# Fitting a minibinder to a GntR family regulator

The site on this GntR family transcriptional regulator from Coriobacteriia poses a mixed chemical problem. Nonpolar and aromatic side chains on its helices lie beside flexible, positively charged ones and a hairpin with exposed backbone. A binder has to cover the nonpolar surface while compensating the polar groups it takes away from water.

Target sequence: MALFEINEKSSIPIWLQLKNRFIYLITSGYYKPGDQLPTVRGLAADVEVNYNTVSKVYMSLEQDGYVQSKRRQGAFVLDVSGKPGVSIATTAEIVTQEYLKRCFELGMSLENIEEQFAASIQAERRKRDGGGRDAASRTEEER

Starting minibinder, 67 residues: MTLDEARERLTDTFGAMVYFIYYEMMSEEDGNISEEKAESDAAFLAQLESDFKSSLTDFIAARKASQ

Here is the predicted structure of the unmutated complex.
């Protein structure tokens, strides 16, 4: 159940971590237009975060056009398809910048980051292709 | 606490209280609510009000210290 994972060791404030996660869930289609989000009170209890923090997230999501709050009913997801500032690319850019920041904190050069990322992508491709294909056709060199 | 930090907390506690009142708290205009829900909402609102009052006290103190 890791729909919302808070990293208290991150340099990213908790409210921004939550906001970025909601943006991802909405733009990826997990939350569909018209879906009602959890109440602020309920979510705050579930992820053990202060009510103030979660309400700030919901207000920020509404200001940015991801949700609409309705009096006495809570927050509802908007249709964000076609909005230039709301996309998977925007969410991916946020995640990518955090990744790069962490890599630099580890002392990695851009060249090291590129090599490691490329290797990780290739490993993921093999995992997805090999998991659904006849493994007997693989070369014995992989053994 | 700095004046900027106190101001931010004051804004956050006020915003939270307003959000709960307007978007999450039911009223009799929307139909009947259970006594249990009404009591729970009142208790939670009281907590939000206490947080706001505490933040206001801290802001006044921070502002005084900045004079």
């Amino acid at each position: 159940m890791a729909l919302f994972e808070i990293n208290e060791k991150s340099s990213i404030p908790i409210w921004l971590q939550l906001k970025n996660r909601f943006i991802y869930l909405i733009t990826s289609g997990y939350y569909k237009p018209g879906d009602q989000l959890p109440t602020v009170r309920g979510l705050a209890a579930d992820v053990e975060v202060n009510y103030n923090t979660v309400s700030k997230v919901y207000m920020s999501l509404e200001q940015d056009g991801y949700v609409q709050s309705k009096r006495r009913q809570g927050a509802f997801v908007l249709d964000v398809s076609g909005k230039p500032g709301v996309s998977i690319a925007t969410t991916a850019e946020i995640v990518t910048q955090e990744y790069l920041k962490r890599c630099f904190e580890l002392g990695m050069s851009l060249e090291n980051i590129e090599e490691q990322f490329a290797a990780s992508i290739q490993a993921e491709r093999r995992k997805r292709d090999g998991g659904g294909r006849d493994a007997a056709s693989r070369t014995e060199e992989e053994r | 606490m700095t004046l900027d930090e106190a101001r931010e907390r004051l804004t956050d506690t006020f915003g939270a209280m307003v959000y709960f009142i307007y978007y999450e708290m039911m009223s009799e205009e929307d139909g009947n609510i259970s006594e249990e829900k009404a009591e729970s909402d009142a208790a939670f609102l009281a907590q939000l009000e206490s947080d706001f009052k505490s933040s206001l006290t801290d802001f006044i103190a921070a502002r005084k210290a900045s004079q």

All structures and binding outcomes here come from computation, not measurement.

The binder's first helix lies across target Val40, Tyr51 and Met59 and reaches the hairpin running from Ser69 to Ala75. The following loop meets target Arg72, and the second helix returns past target Arg41. Each trial mutates the best design so far, called the reference, and mutations carry forward only where stated.

## Trial 1: Y23E/E24F/D41G

Binder Tyr23 rests against the hairpin, Glu24 hydrogen-bonds to the backbone of target Val40 and Arg41, and binder Asp41 forms a salt bridge with that arginine. With all three replaced, predicted binding suffers badly. No reliable pose emerges. Losing the carboxylates around target Arg41 is a plausible cause, but the mutations cannot be separated.

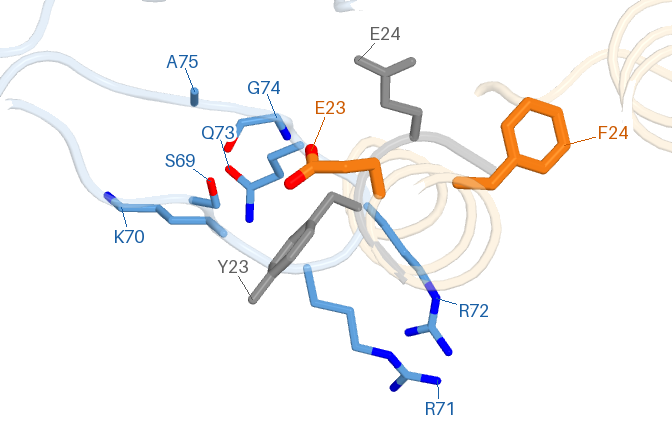
Y23E and E24F laid onto the earlier pose beside target Ser69 to Ala75, with old side chains gray, new ones orange and target residues blue. In every panel, a dashed line is a polar contact in that particular model; only those that persist from model to model count as bonds in the text.

## Trial 2: A16G

Ala16, on the binder's first helix, sits against target Tyr51 and Asn52. Binding after A16G is tentatively predicted to improve, and this becomes the reference. The glycine backbone hydrogen-bonds to target Tyr51, while binder Glu24 gives up its bond to that residue. Removing the methyl may let the helix settle closer.

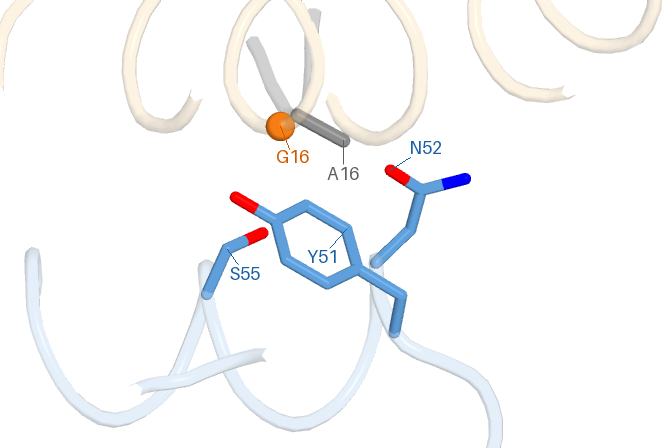
A16G beside target Tyr51, Asn52 and Ser55.

## Trial 3: E24D

Glu24, at the end of the binder's first helix, lies against target Thr39 and Val40 and bonds to the Val40 and Arg41 backbone. E24D is expected to make a poorer binder than the reference. Aspartate only grazes the site, probably because the same charge on a shorter side chain cannot reach the backbone amides.

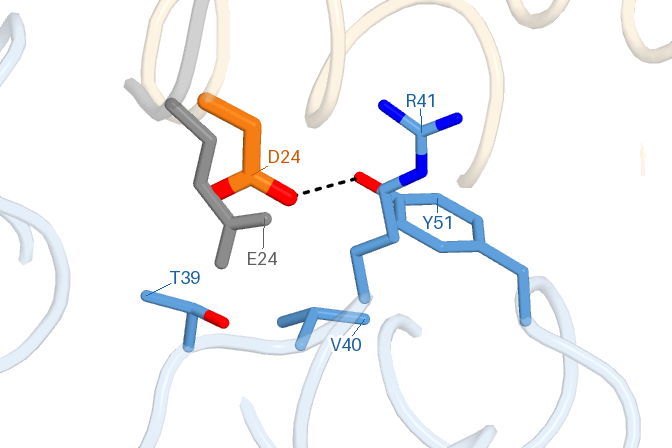
E24D with target Thr39, Val40, Arg41 and Tyr51.

## Trial 4: Y23T/S27G/S40E

Binder Tyr23 covers target Ser69 to Arg71, binder Ser27 brushes target Arg72, and binder Ser40 hydrogen-bonds to target Arg41. Computed affinity following these mutations is roughly maintained. Thr23 keeps only a backbone bond to target Gln73, and Gly27 and Glu40 make little contact. New packing by binder Tyr19, Phe20 and Tyr22 may compensate.

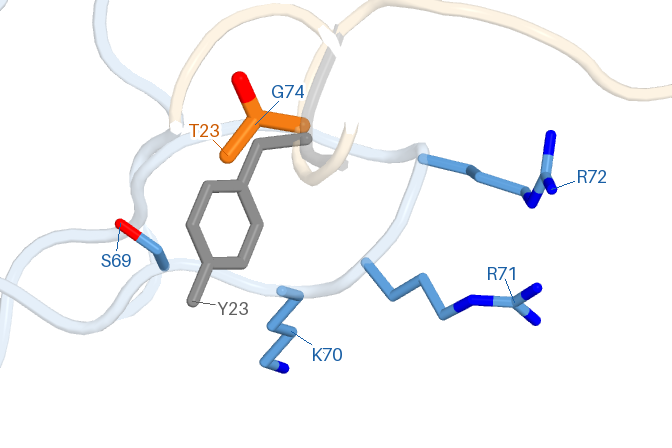
Y23T beside target Ser69 to Arg72 and Gly74.

## Trial 5: E24D/S27N/F44Q

The shortening of binder Glu24 recurs, with mutations at loop residue Ser27, near target Arg72, and second-helix Phe44, which covers target Arg41 and Tyr51. The model suggests that binding loosens greatly. No convincing complex forms. E24D is already unfavorable alone, and polar glutamine may add to the cost by giving up nonpolar packing.

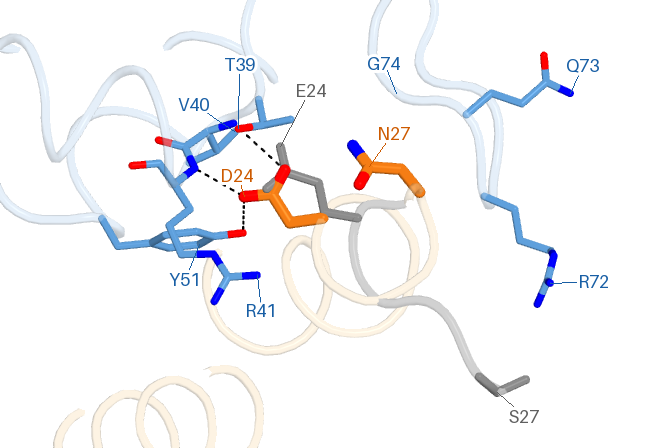
E24D and S27N with target Thr39 to Arg41, Tyr51 and Arg72 to Gly74.

## Trial 6: Y19L

Tyr19, on the binder's first helix, nestles among target Val40, Tyr58 and Met59 and hydrogen-bonds to target Ser69. With Y19L, predicted binding suffers severely. The binder can no longer be placed with confidence. Hydrophobicity alone appears insufficient, since leucine lacks the ring's reach, flat face and hydroxyl.

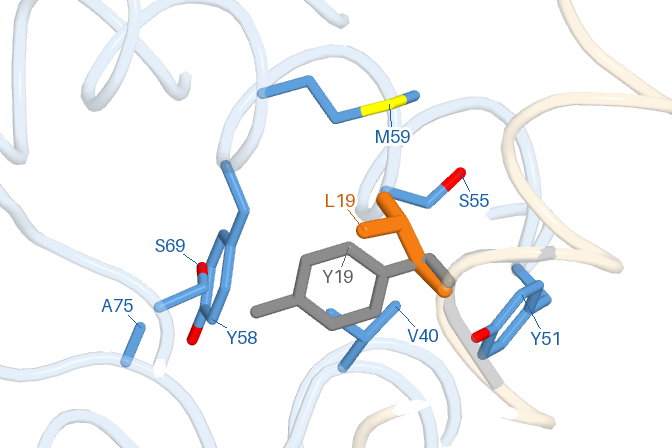
Y19L laid onto the earlier pose among target Val40, Tyr58, Met59 and Ser69.

## Trial 7: D41S

Asp41, on the binder's second helix, pairs with target Arg41. D41S is expected to bind on par with the reference, which stands. Serine scarcely reaches the arginine, so this salt bridge seems dispensable, perhaps because water competes well for both charges.

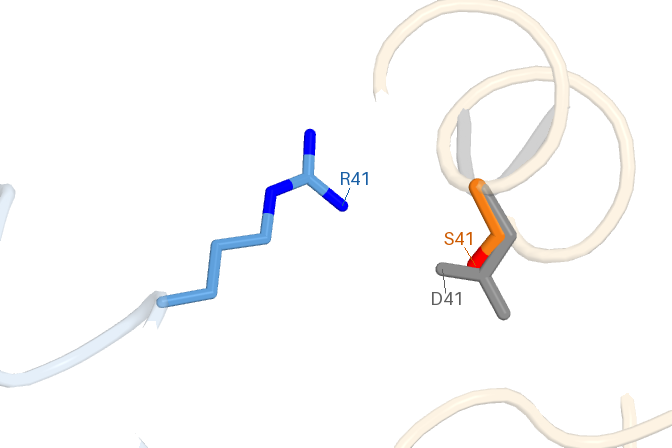
D41S beside target Arg41.

## Trial 8: S27D/K37Q/F44L

Binder Ser27 skims target Arg72, second-helix Lys37 has no lasting contact, and binder Phe44 lies on target Arg41 and Tyr51. Predicted affinity increases, and all three mutations carry forward. Asp27 forms salt bridges with target Arg71 and Arg72, Leu44 keeps the ring's packing partners, and Gln37 just brushes target Arg41. Better charge pairing is an attractive explanation, though no mutation is isolated.

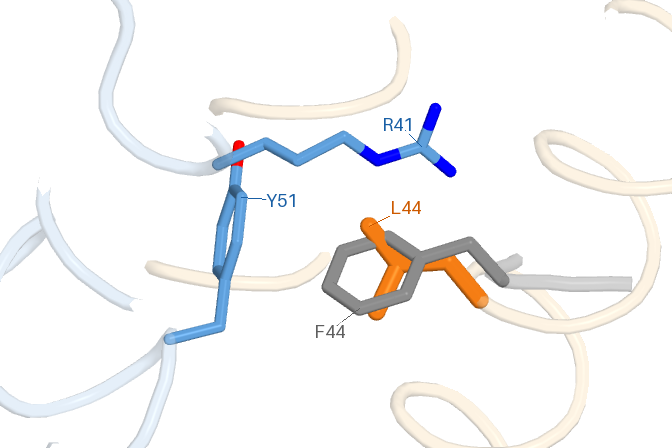
F44L against target Arg41 and Tyr51.

## Trial 9: F20T/Y23D/M26W

On the binder's first helix, Phe20 contacts target Arg41 and Tyr51, and Tyr23 lines the hairpin. Its loop residue Met26 has no steady partner. Modeling suggests that these mutations loosen binding drastically. The pose becomes uncertain, possibly because small polar side chains cannot cover the surface the two rings did.

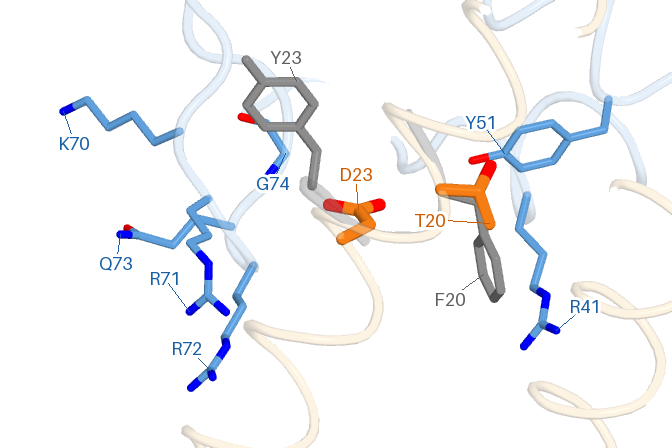
Y23D and F20T laid onto the earlier pose near target Arg41, Tyr51 and Lys70 to Gly74.

## Trial 10: D12S

Asp12, on the binder's first helix, leans on target Lys56 and forms a salt bridge with it. With D12S, computed binding suffers. Serine loses the lysine and only skims target Asn52. Unlike the pair made by binder Asp41, this one appears to contribute, so salt bridges need judging individually.

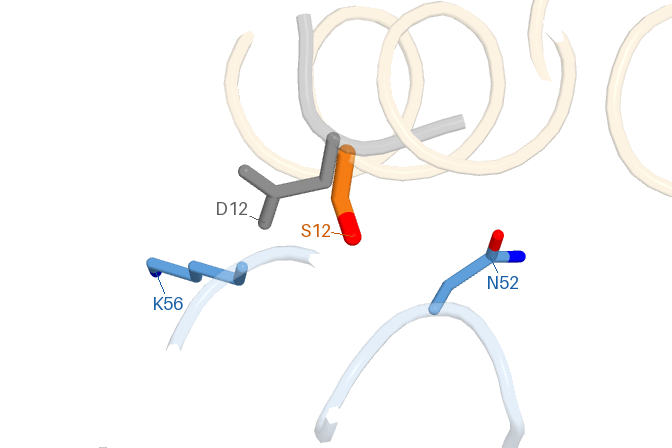
D12S with target Asn52 and Lys56.

## Trial 11: Y23W

Binder Tyr23 lies along target Ser69 to Arg71, while its backbone bonds to that of target Arg72, Gln73 and Gly74. Binding after Y23W is tentatively predicted to be reduced. Tryptophan keeps the packing but loses the bonds to Gln73 and Gly74, and binder Tyr22 loses its backbone bond to target Arg72. The larger ring may hold the main chains apart.

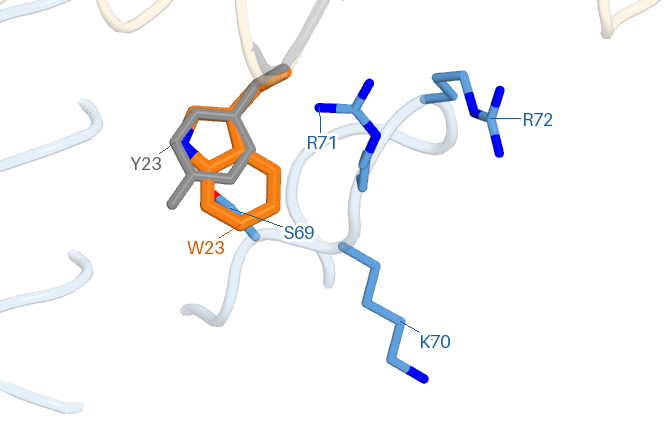
Y23W beside target Ser69 to Arg72, with the old binder laid onto the new pose.

## Trial 12: E24N/E29H/D51P

Binder Glu24 holds the target backbone at Val40 and Arg41, loop residue Glu29 pairs with target Arg72, and second-helix Asp51 grazes target Asn50 and Asn52. The variant is expected to be a far poorer binder, and it finds no dependable pose. Lost acidic contacts could be responsible, as could proline disrupting the helix.

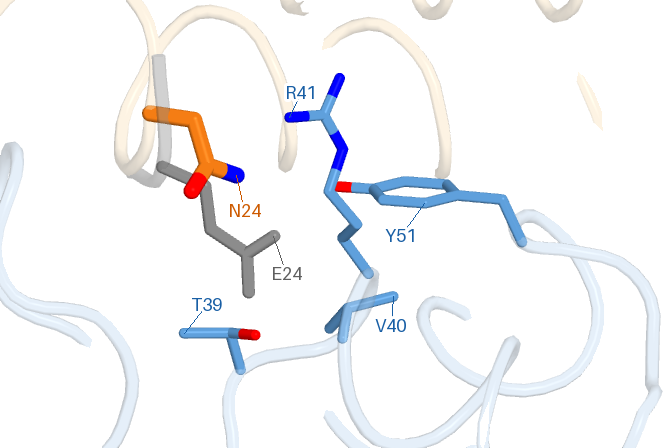
E24N laid onto the earlier pose near target Thr39 to Arg41 and Tyr51.

## Trial 13: Y23I/N32E/D51E

In the binder, Tyr23 lines the hairpin, loop residue Asn32 has no steady contact, and Asp51 hardly reaches target Asn50 and Asn52. Modeled affinity increases, making this the reference. Ile23 fits against target Ser69 and Gly74 with its backbone bonds intact, Glu51 hydrogen-bonds to both asparagines, and Glu32 remains unengaged. Glutamate's extra reach and isoleucine's compact fit may both help, but their shares are unresolved.

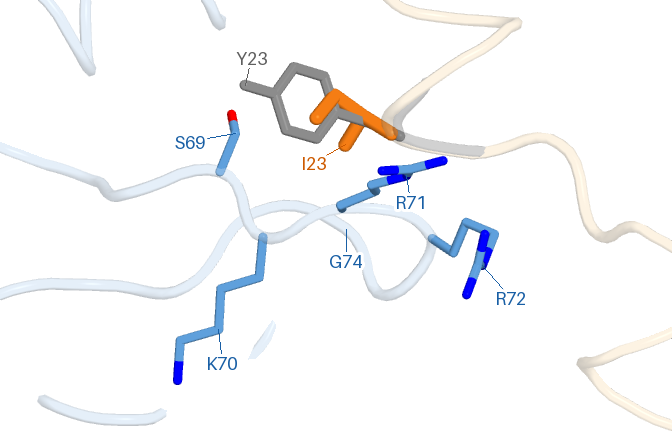
Y23I beside target Ser69 to Arg72 and Gly74.

## Trial 14: D30E/L44M/E51N

Asp30 in the binder's loop pairs with target Arg72, binder Leu44 covers target Arg41 and Tyr51, and binder Glu51 bonds to target Asn50 and Asn52. The modeled complex suggests that binding loosens. Met44 keeps the same partners, but Glu30 disengages and Asn51 loses the hydrogen bonds. Those polar losses seem the likelier cause.

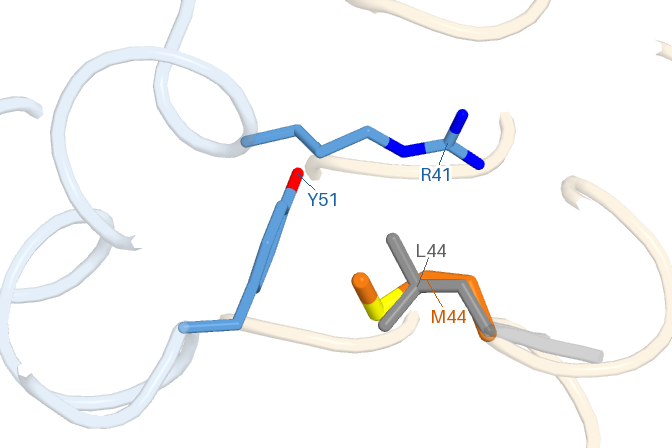
L44M against target Arg41 and Tyr51.

## Trial 15: G15S/Y19L/E51S

First-helix Gly15 sits near target Met59, binder Tyr19 occupies the adjoining nonpolar patch, and binder Glu51 engages the target asparagines. With these mutations, predicted binding suffers heavily. No trustworthy pose remains. Y19L has this effect alone, so little can be inferred about either serine.

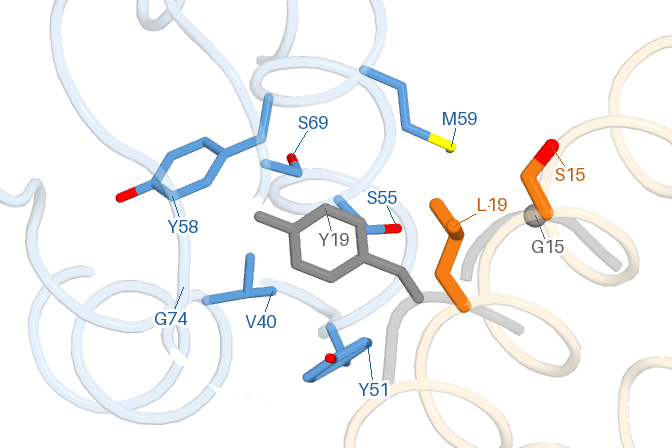
Y19L and G15S laid onto the earlier pose near target Val40, Tyr58, Met59 and Ser69.

## Trial 16: Y19W/F20S/I23V

Binder Tyr19, Phe20 and Ile23 form a continuous face that contacts target Met59, Tyr51 and Gly74, respectively. Binding after these mutations is tentatively predicted to fall sharply. The binder's placement is unresolved. Tryptophan may crowd its site while serine and valine leave gaps, but there are no contacts to confirm this.

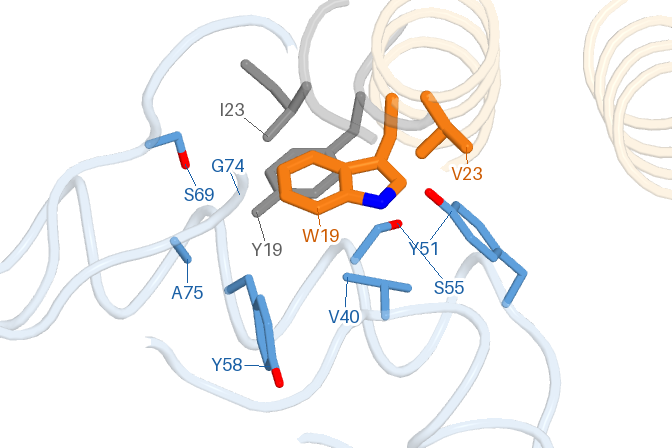
Y19W and I23V laid onto the earlier pose near target Val40, Tyr58, Ser69 and Gly74.

## Trial 17: F20W

Binder Phe20 rests on target Arg41 and Tyr51, with a backbone hydrogen bond to the latter. F20W is expected to be on par with the reference and is not kept. Tryptophan makes the same contacts, suggesting room for a larger ring but little reward.

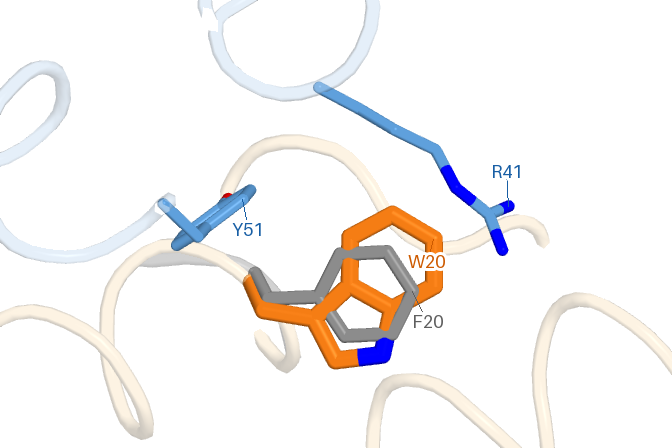
F20W against target Arg41 and Tyr51.

## The design carrying A16G/Y23I/S27D/N32E/K37Q/F44L/D51E

The best design comes from trial 13 and includes the mutations of trials 2 and 8. It is predicted to bind far better than the start, with a confidently modeled interface.

Final sequence: MTLDEARERLTDTFGGMVYFIYIEMMDEEDGEISEEQAESDAALLAQLESEFKSSLTDFIAARKASQ

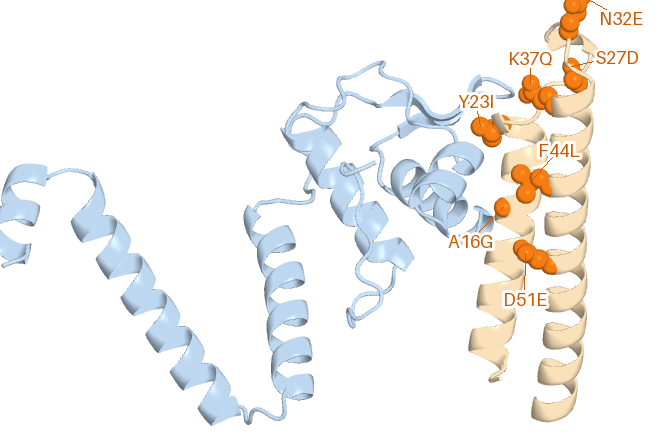
The final complex, with the target pale blue, the binder pale orange and side chains that differ from the start as orange spheres.

The predictions favor an interface built on binder Tyr19, whose ring covers the patch at target Val40, Tyr58 and Met59 while bonding to Ser69, and binder Glu24, long enough to reach the target backbone at Val40 and Arg41. Nearby on the binder, they prefer glycine to alanine at 16 and accept phenylalanine or tryptophan at 20. Isoleucine at 23 preserves backbone pairing with the hairpin, and leucines at 44 and 48 cover target Tyr51.

Around this core, the predictions favor well-placed acids on the binder: Asp12 for target Lys56, Asp27 and Asp30 for target Arg72, and Glu51 for target Asn50 and Asn52. Of these, only Asp12 is tested alone, and the acid at binder position 41 appears optional.

They disfavor leucine at 19, a shorter acid at 24, serine at 12 and tryptophan at 23. With less certainty, because the evidence comes from combined mutations, they also argue against acids at 23, small polar residues at 20 and proline in the second helix.